The binder covered a mostly helical surface of an AsnC family transcriptional regulator from Bacilli, where aliphatic and aromatic side chains lay among charged and polar ones. All structures and binding effects described here were predicted by computation, and none was measured in an experiment.

Target sequence: MDQTDKRIIALLREDSRQSYKHIAQAVHLSQPAVKERILKLIDRNAITKFTIETPVHNDEVIAFIYIKTTNCQELEIYVSQSVETIHCYRMAGTYNYCLEVHATDNLKLLEFQKSLRVFGPSQLHIITEKIR

Starting nanobody (VHH): EVQLVESGGGLVQAGGSLRLSCVASGITSSNNFFAWYRQPPGNERDWVATIAPSGTEYADSVKGRFTVSRDNAKNTLYLQMNSLEPEDTATYYCWDLSNYIWGQGTLVTVSS

Co-folded model of the target and the binder:
């Protein structure tokens, strides 16, 4: 992946609905060349999906839960079936998992964190504002 | 093939008791992680309780009123529900965390 590809990705991160014309102008390429590069990035999973962003605290409470567990497979299965868990990350460090969770209110969020206690200790960090 | 079949649901008066059963077939280990969830009408599934080799945990809304247990000889999980309230009305599901399987659910209706 070269510097032009990195620049195209950066532009798409800011506005994924940008036209190929605008991207081509920004990176000094033809529109077909930009299209070919984007298609190759998608094909090799350097771009995995296009999605939307919504405001924090619109209808939900958003939090990160950090967990230290030795029951890795069981945790992964549990969270994959939970409606609260949006993303689950395996990490290196004192905590070996981080969950991005969404809940309709603080009570449901705390009950979800409690349900995780059988897997190990956790820390809860409620998101108050998304800056970027 | 692993299957979970819930039973024991029904209509009960507020303040009453009910015992739900979840019979697991095809499970060969007593070390599985299981959970009870409930889905109130028109709402999402809510966690009720988890039973694991390391112990049990309960949602605050049911703590002191509900008790989970298991009979490994019968491959059966139980949810003993005491002091039932109208807000306990829901379809109750058992979930085998280790095998990634839900049961079909059993309806509990608590009348005032």
């Amino acid at each position: 992946m070269d510097q032009t590809d990195k620049r195209i990705i950066a532009l798409l991160r800011e506005d994924s609905r940008q036209s190929y014309k605008h991207i081509a102008q920004a990176v000094h390429l033809s529109q077909p060349a930009v299209k070919e590069r984007i298609l190759k990035l998608i094909d090799r999973n350097a771009i995995t999906k296009f999605t939307i962003e919504t405001p924090v605290h619109n209808d939900e409470v958003i939090a990160f839960i950090y967990i230290k567990t030795t029951n890795c497979q069981e945790l992964e299965i549990y969270v994959s079936q939970s409606v609260e868990t949006i993303h689950c990350y395996r990490m290196a460090g004192t905590y070996n998992y981080c969950l991005e969770v969404h809940a309709t209110d603080n009570l449901k969020l705390l009950e979800f964190q409690k349900s995780l206690r059988v897997f190990g200790p956790s820390q809860l960090h409620i998101i108050t504002e998304k800056i970027r | 093939e692993v299957q979970l079949v819930e039973s024991g649901g029904g209509l009960v008066q507020a303040g009453g008791s009910l015992r739900l059963s979840c019979v697991a077939s095809g499970i060969t280990s007593s070390n599985n992680f299981f959970a009870w969830y409930r889905q109130p009408p028109g709402n999402e599934r809510d966690w009720v309780a988890t039973i694991a080799p390391s112990g049990t945990e309960y949602a605050d809304s049911v703590k002191g009123r509900f008790t989970v247990s298991r009979d490994n000889a019968k491959n059966t999980l139980y949810l003993q529900m005491n002091s039932l309230e109208p807000e306990d009305t829901a379809t109750y599901y058992c979930w085998d965390l280790s095998n990634y399987i839900w049961g079909q659910g059993t309806l509990v209706t608590v009348s005032s």

Numbering is sequential along each chain and follows no antibody scheme. At the start, the binder's CDR3 lay against target Ile77, Tyr78 and Gln81, while CDR1 and CDR2 gathered around target Val118. Framework residues also took part, reaching target Tyr78, Gln81, Lys108, Lys114 and Ser115.

The first candidate carried S54M in CDR2, where the serine had hydrogen-bonded to the backbone of target Val118. Predicted binding was reduced, and the starting design remained the running best. No reliable pose emerged, though methionine may have been too bulky for this position.

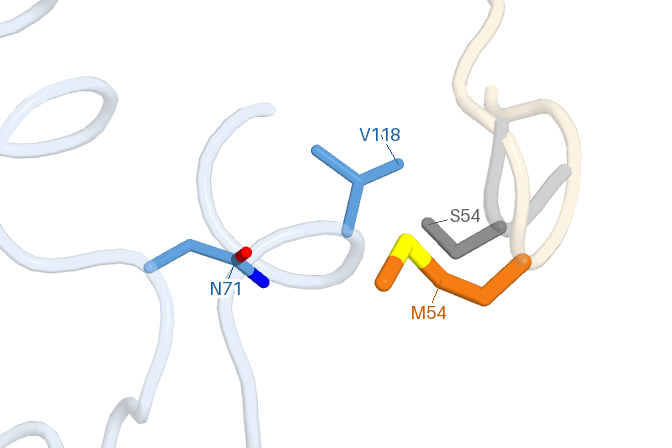
S54M beside target Asn71 and Val118, with the old side chain in gray, the new one in orange and target residues in blue. Each close-up shows one of several predicted models, with close polar atoms joined by dashes; the discussion ignores those that don't recur across predictions.

S98N changed a CDR3 serine that only grazed target Glu74 and Ile77. The substitution was expected to reduce affinity. The complex could not be modelled with confidence, and such light original contacts did not explain the loss.

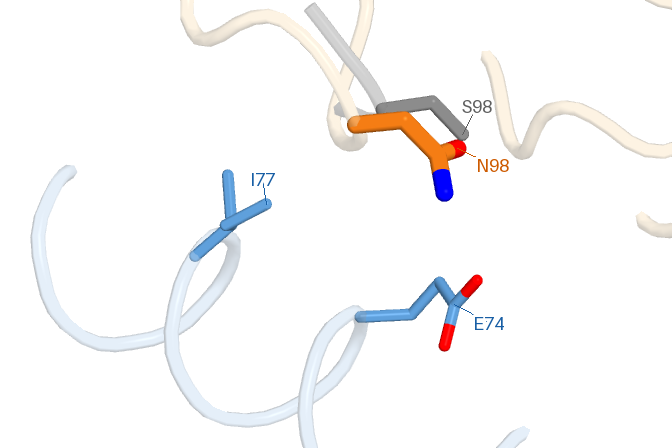
S98N overlaid on the earlier design's pose, near target Glu74 and Ile77.

Also in CDR3, L97F and Y100V replaced a leucine resting on target Tyr78 and a tyrosine lying against target Ile77 and Gln81. Predicted binding fell. The new contacts were uncertain, but enlarging one side chain while shrinking the other may have spoiled the loop's fit along the helix.

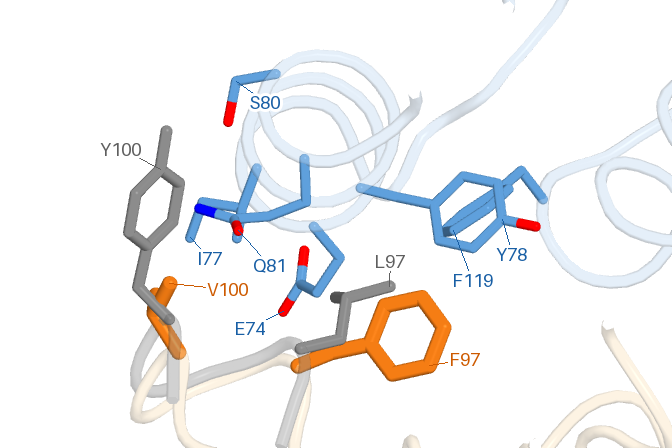
L97F and Y100V with target residues including Ile77, Tyr78 and Gln81.

G55D and E57D came together in CDR2. The glycine had brushed target Val118, and the glutamate had lain against that valine and formed a salt bridge with target Arg117. The pair was expected to reduce affinity and gave no dependable pose. A shorter acid at position 57 might reach the arginine poorly, or the loop might have needed glycine's flexibility.

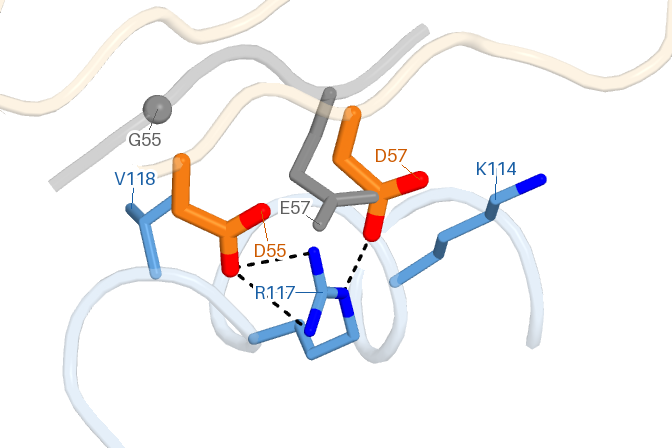
G55D and E57D near target Lys114, Arg117 and Val118.

The next candidate combined N32R, at a CDR1 position without lasting target contact, and A52G, at a CDR2 alanine that sat against target Val118. Predicted binding was greatly improved, and both substitutions entered the running best. Binder Arg32 still had no steady partner, and Gly52 only skimmed the valine. Binder Thr50 gained a hydrogen bond to the backbone of target Ser115, while binder Ser54 lost its own to target Val118. Removing a methyl group may have let CDR2 settle differently, but neither substitution was tested alone.

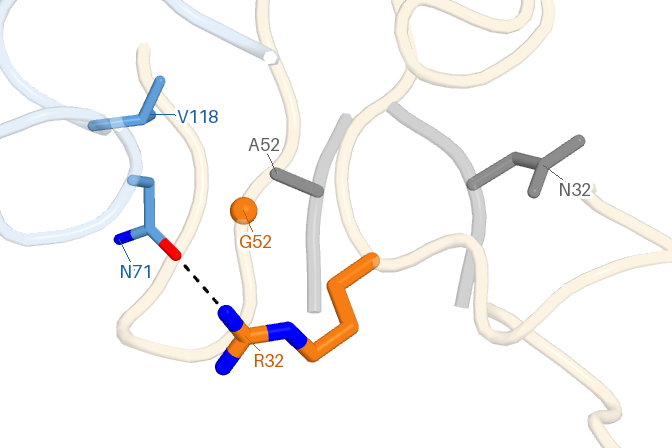
N32R and A52G with target Asn71 and Val118.

T50R and W95Q followed. The CDR2 threonine had made that new backbone bond and contacted target Val118, while the CDR3 tryptophan had covered target Ile77, Tyr78 and Gln81. Predicted binding dropped sharply against the new running best. No trustworthy pose was found; crowding by arginine and loss of the broad indole ring were both plausible causes.

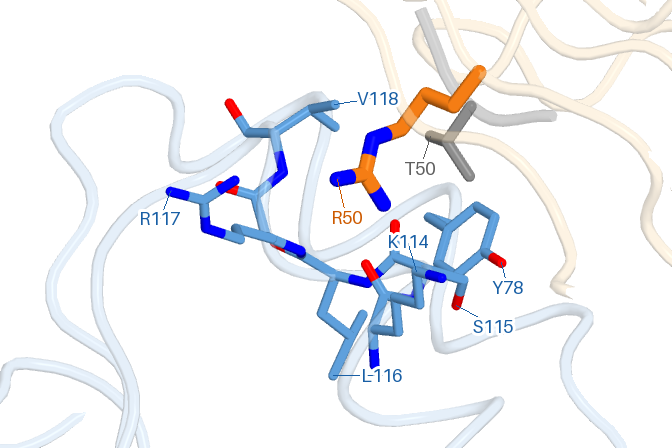
T50R overlaid on the earlier pose, with target residues including Tyr78, Ser115 and Val118.

F33Y added a hydroxyl to a CDR1 ring nestled among target Asn71, Glu74, Val118 and Phe119, and T56Y enlarged a CDR2 residue in faint contact with that valine. Together they were expected to reduce affinity greatly. The binder's placement was uncertain. The hydroxyl may have lacked room or a polar partner, although T56Y could also have contributed.

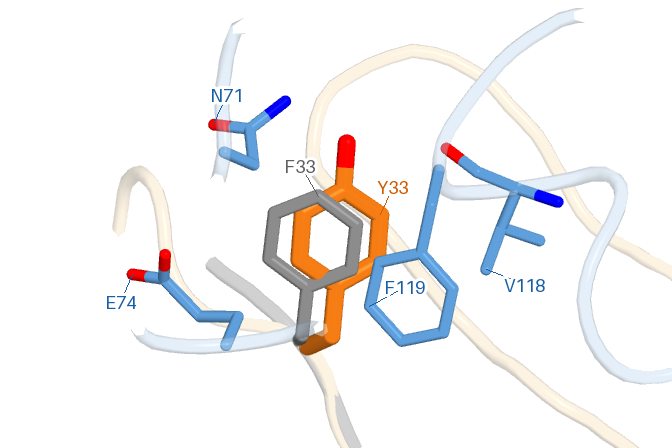
F33Y overlaid on the earlier pose, among target Asn71, Glu74, Val118 and Phe119.

T50D and S98G replaced two hydrogen-bonding residues, the threonine linked to the backbone of target Ser115 and the serine by then linked to target Glu74. Predicted binding was much reduced, with no reliable structure to inspect. Aspartate is costly to bury and normally cannot donate a side-chain hydrogen bond, and glycine has no hydroxyl, so either might have been responsible.

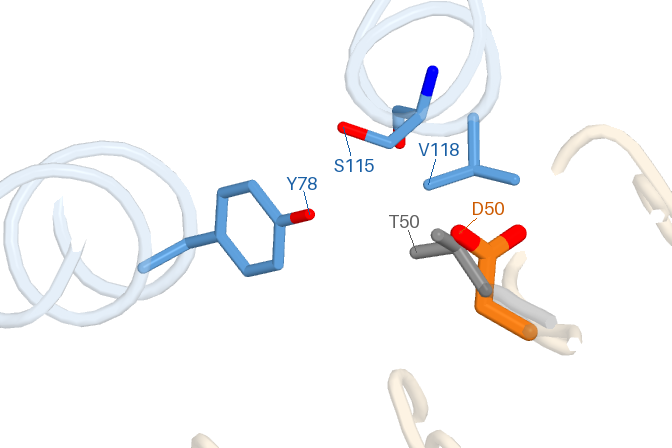
T50D overlaid on the earlier pose, beside target Tyr78, Ser115 and Val118.

Another candidate exchanged two aromatics: F33A at the ring contacting target Asn71, Glu74, Val118 and Phe119, and Y100T at the tyrosine that lay on target Ile77 and hydrogen-bonded to target Gln81. A large loss of affinity was predicted. The pose was unresolved, but alanine would probably have left a gap against the target's nonpolar side chains. The share due to Y100T was unknown.

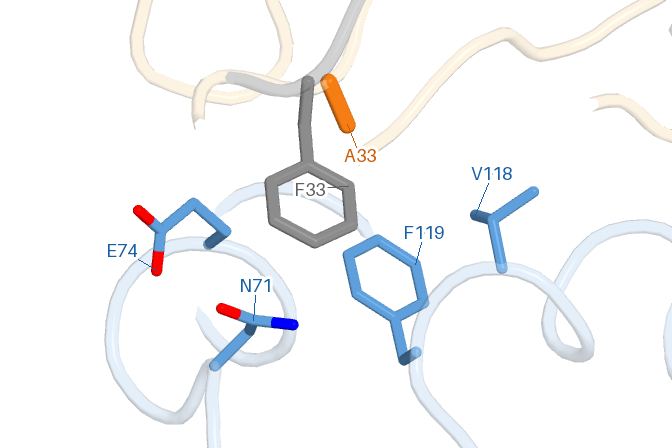
F33A with target Asn71, Glu74, Val118 and Phe119.

F33L altered the same phenylalanine, with the same target neighbours, on its own. Predicted binding was again greatly reduced. Although the leucine's contacts could not be established, this isolated change suggested that hydrophobicity was not enough and that the site favored the size and flat shape of a phenyl ring.

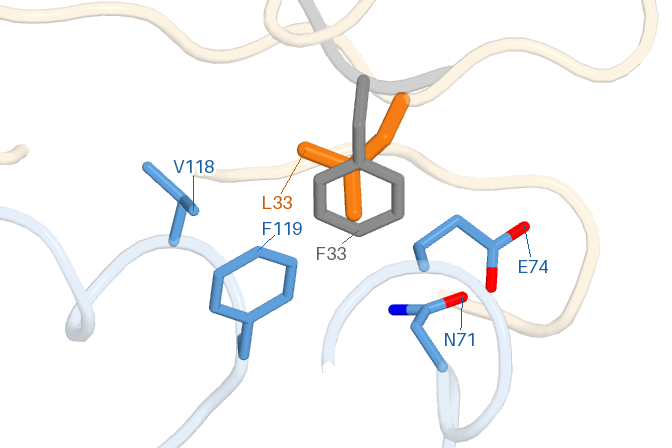
F33L among target Asn71, Glu74, Val118 and Phe119.

W95Y and Y100M changed the CDR3 tryptophan spanning target Ile77, Tyr78 and Gln81 and the tyrosine that shared the isoleucine and glutamine with it. This candidate was expected to reduce affinity substantially and could not be placed confidently. A smaller ring at position 95 may have covered the helix less well, and methionine lacked the hydroxyl of binder Tyr100.

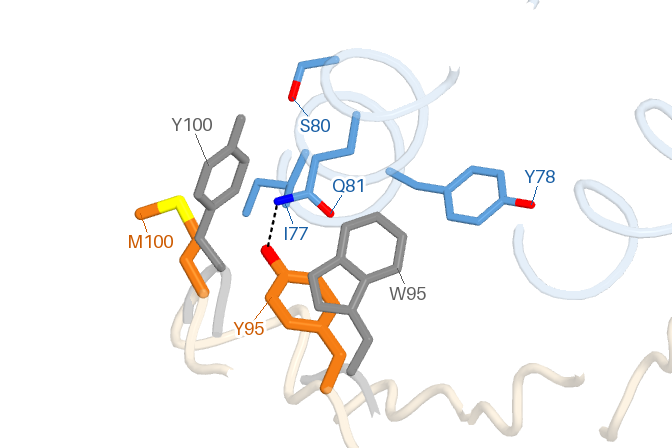
W95Y and Y100M beside target Ile77, Tyr78, Ser80 and Gln81.

F33Y returned, at the ring next to target Val118 and Phe119, this time with Y58D at a CDR2 tyrosine lightly touching target Lys114. Predicted binding fell steeply, and no dependable pose emerged. Two losses sharing F33Y cast suspicion on the added hydroxyl, though each included a second substitution.

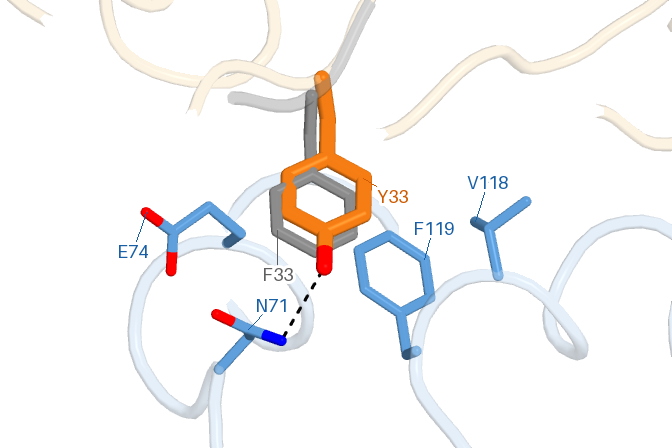
F33Y with target Asn71, Glu74, Val118 and Phe119.

N31S shortened a CDR1 residue that had no persistent contact with the target. It was expected to enhance affinity and was carried into the running best. The serine made no steady contact either, but neighbouring binder Arg32 gained a salt bridge to target Glu74. The benefit was probably indirect, through the conformation of the loop.

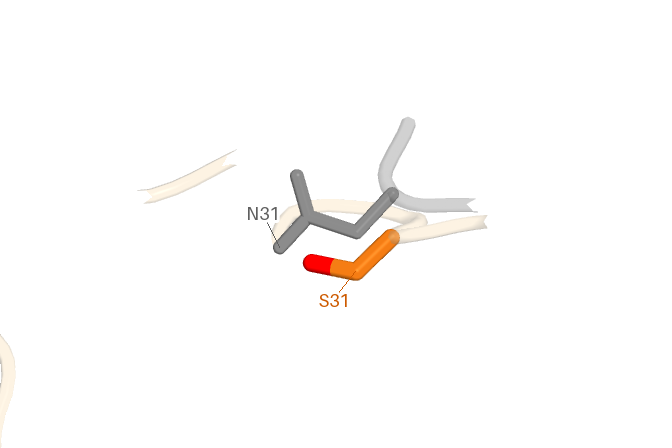
N31S, with no target residue close enough to be drawn.

S98R replaced the CDR3 serine, which at this stage only brushed target Glu74. Predicted binding was essentially unchanged, so the running best kept serine. The new arginine formed a salt bridge with that glutamate, while binder Arg32 lost its bridge and binder Trp102 lost its hydrogen bond to target Gln81. The arginines appeared to compete for one acid, with gains and losses cancelling.

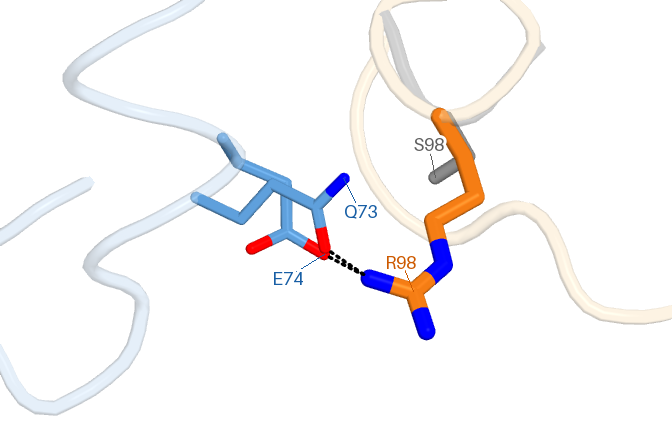
S98R near target Gln73 and Glu74.

R32K and Y100R were tried together. The CDR1 arginine had hydrogen-bonded to target Asn71 and paired with target Glu74, and the CDR3 tyrosine had rested on target Ile77. Predicted binding was improved, making this the running best. Binder Lys32 only grazed the arginine's former partners, whereas Arg100 kept the isoleucine contact, presumably through its aliphatic stem. Target Glu74 gained packing from binder Leu97 and a hydrogen bond from binder Ser98. Closer engagement of that glutamate by CDR3 may have helped, but the credit could not be divided between the substitutions.

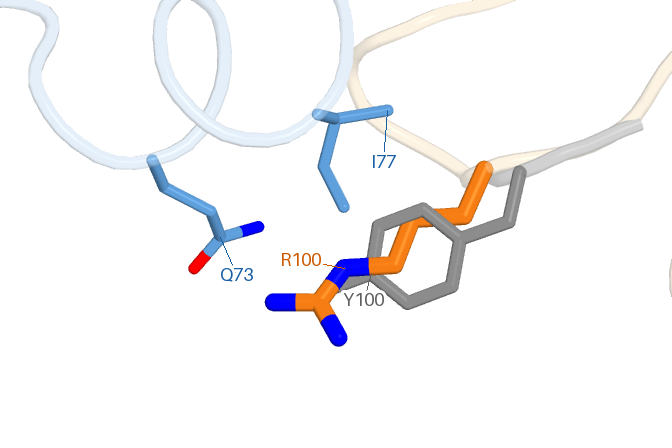
Y100R beside target Gln73 and Ile77.

Y58S and L97V trimmed the CDR2 tyrosine in marginal contact with target Lys114 and the CDR3 leucine now seated against target Glu74, Ile77 and Tyr78. The pair was expected to reduce affinity greatly, and its contacts were uncertain. Taken with the earlier phenylalanine variant, this hinted that position 97 suited leucine's shape, though neither replacement was isolated.

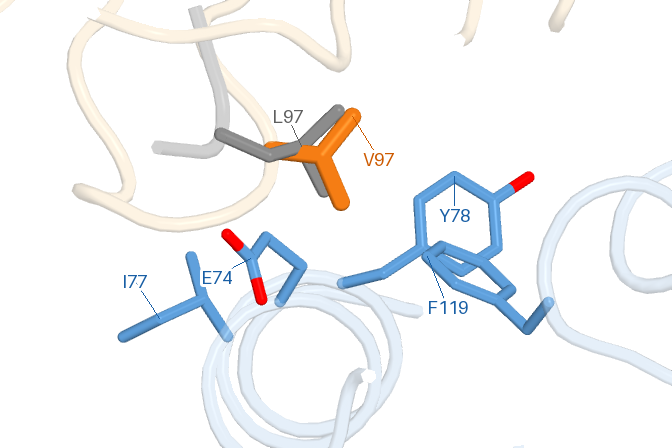
L97V overlaid on the earlier pose, with target Glu74, Ile77, Tyr78 and Phe119.

F33T and T50S changed two residues that both contacted target Val118. The phenylalanine had also met target Asn71, Glu74 and Phe119, and the threonine target Tyr78 and Ser115. Predicted binding was far weaker, with no reliable pose. Serine could in principle have kept the backbone hydrogen bond, so loss of the ring seemed the likelier cause, in line with F33L.

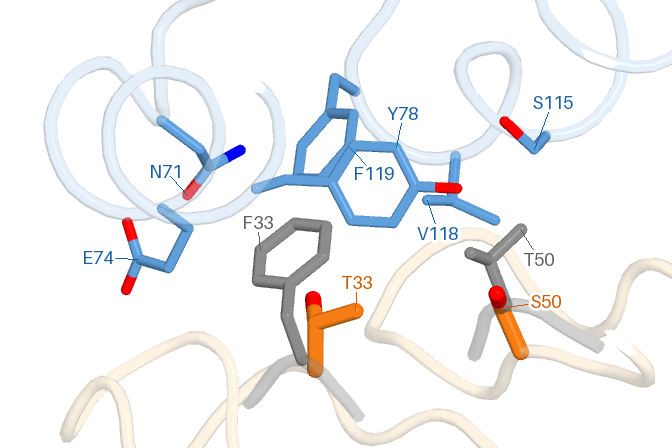
F33T and T50S overlaid on the earlier pose, with target residues including Tyr78, Ser115, Val118 and Phe119.

The best design overall carried N31S, N32K (reached by way of arginine), A52G and Y100R. Its interface was modelled with confidence, and its predicted binding was greatly improved over the start.

Final sequence: EVQLVESGGGLVQAGGSLRLSCVASGITSSSKFFAWYRQPPGNERDWVATIGPSGTEYADSVKGRFTVSRDNAKNTLYLQMNSLEPEDTATYYCWDLSNRIWGQGTLVTVSS

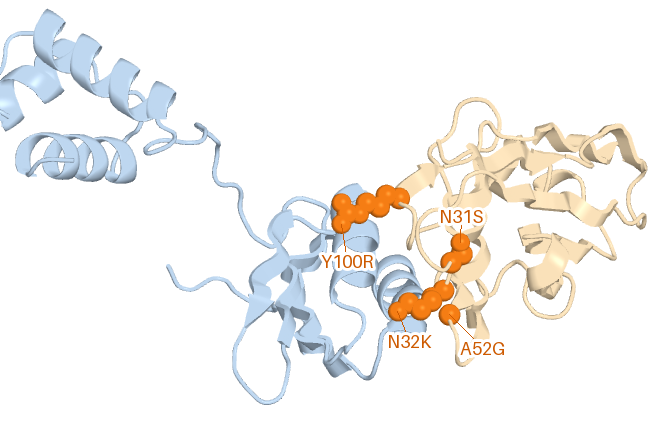
The whole final complex, with the target in pale blue, the binder in pale orange and side chains that differ from the start as orange spheres.

On this target, the predictions favored a closely fitted nonpolar centre. Binder Phe33, against target Val118 and Phe119, had the clearest support. Paired substitutions also pointed to keeping the broad ring of binder Trp95 and the aliphatic Leu97 over target Ile77 and Tyr78, and the small, hydroxyl-bearing Thr50 at the backbone of target Ser115.

Around that centre, the favored design set binder acids Glu57 and Asp60 against target Arg117 and Lys114, respectively, and binder Ser98 against target Glu74. Framework Tyr37, Trp47 and Trp102 added contacts but were never varied. Predicted gains came with small residues at binder positions 31 and 52 and long basic ones at 32 and 100, although only N31S was isolated. A second arginine near target Glu74 brought no net benefit. The predictions argued against replacing binder Phe33, enlarging Ser54 to methionine or putting asparagine at 98 and, less directly, against resizing positions 50, 95 and 97 or introducing aspartates into CDR2.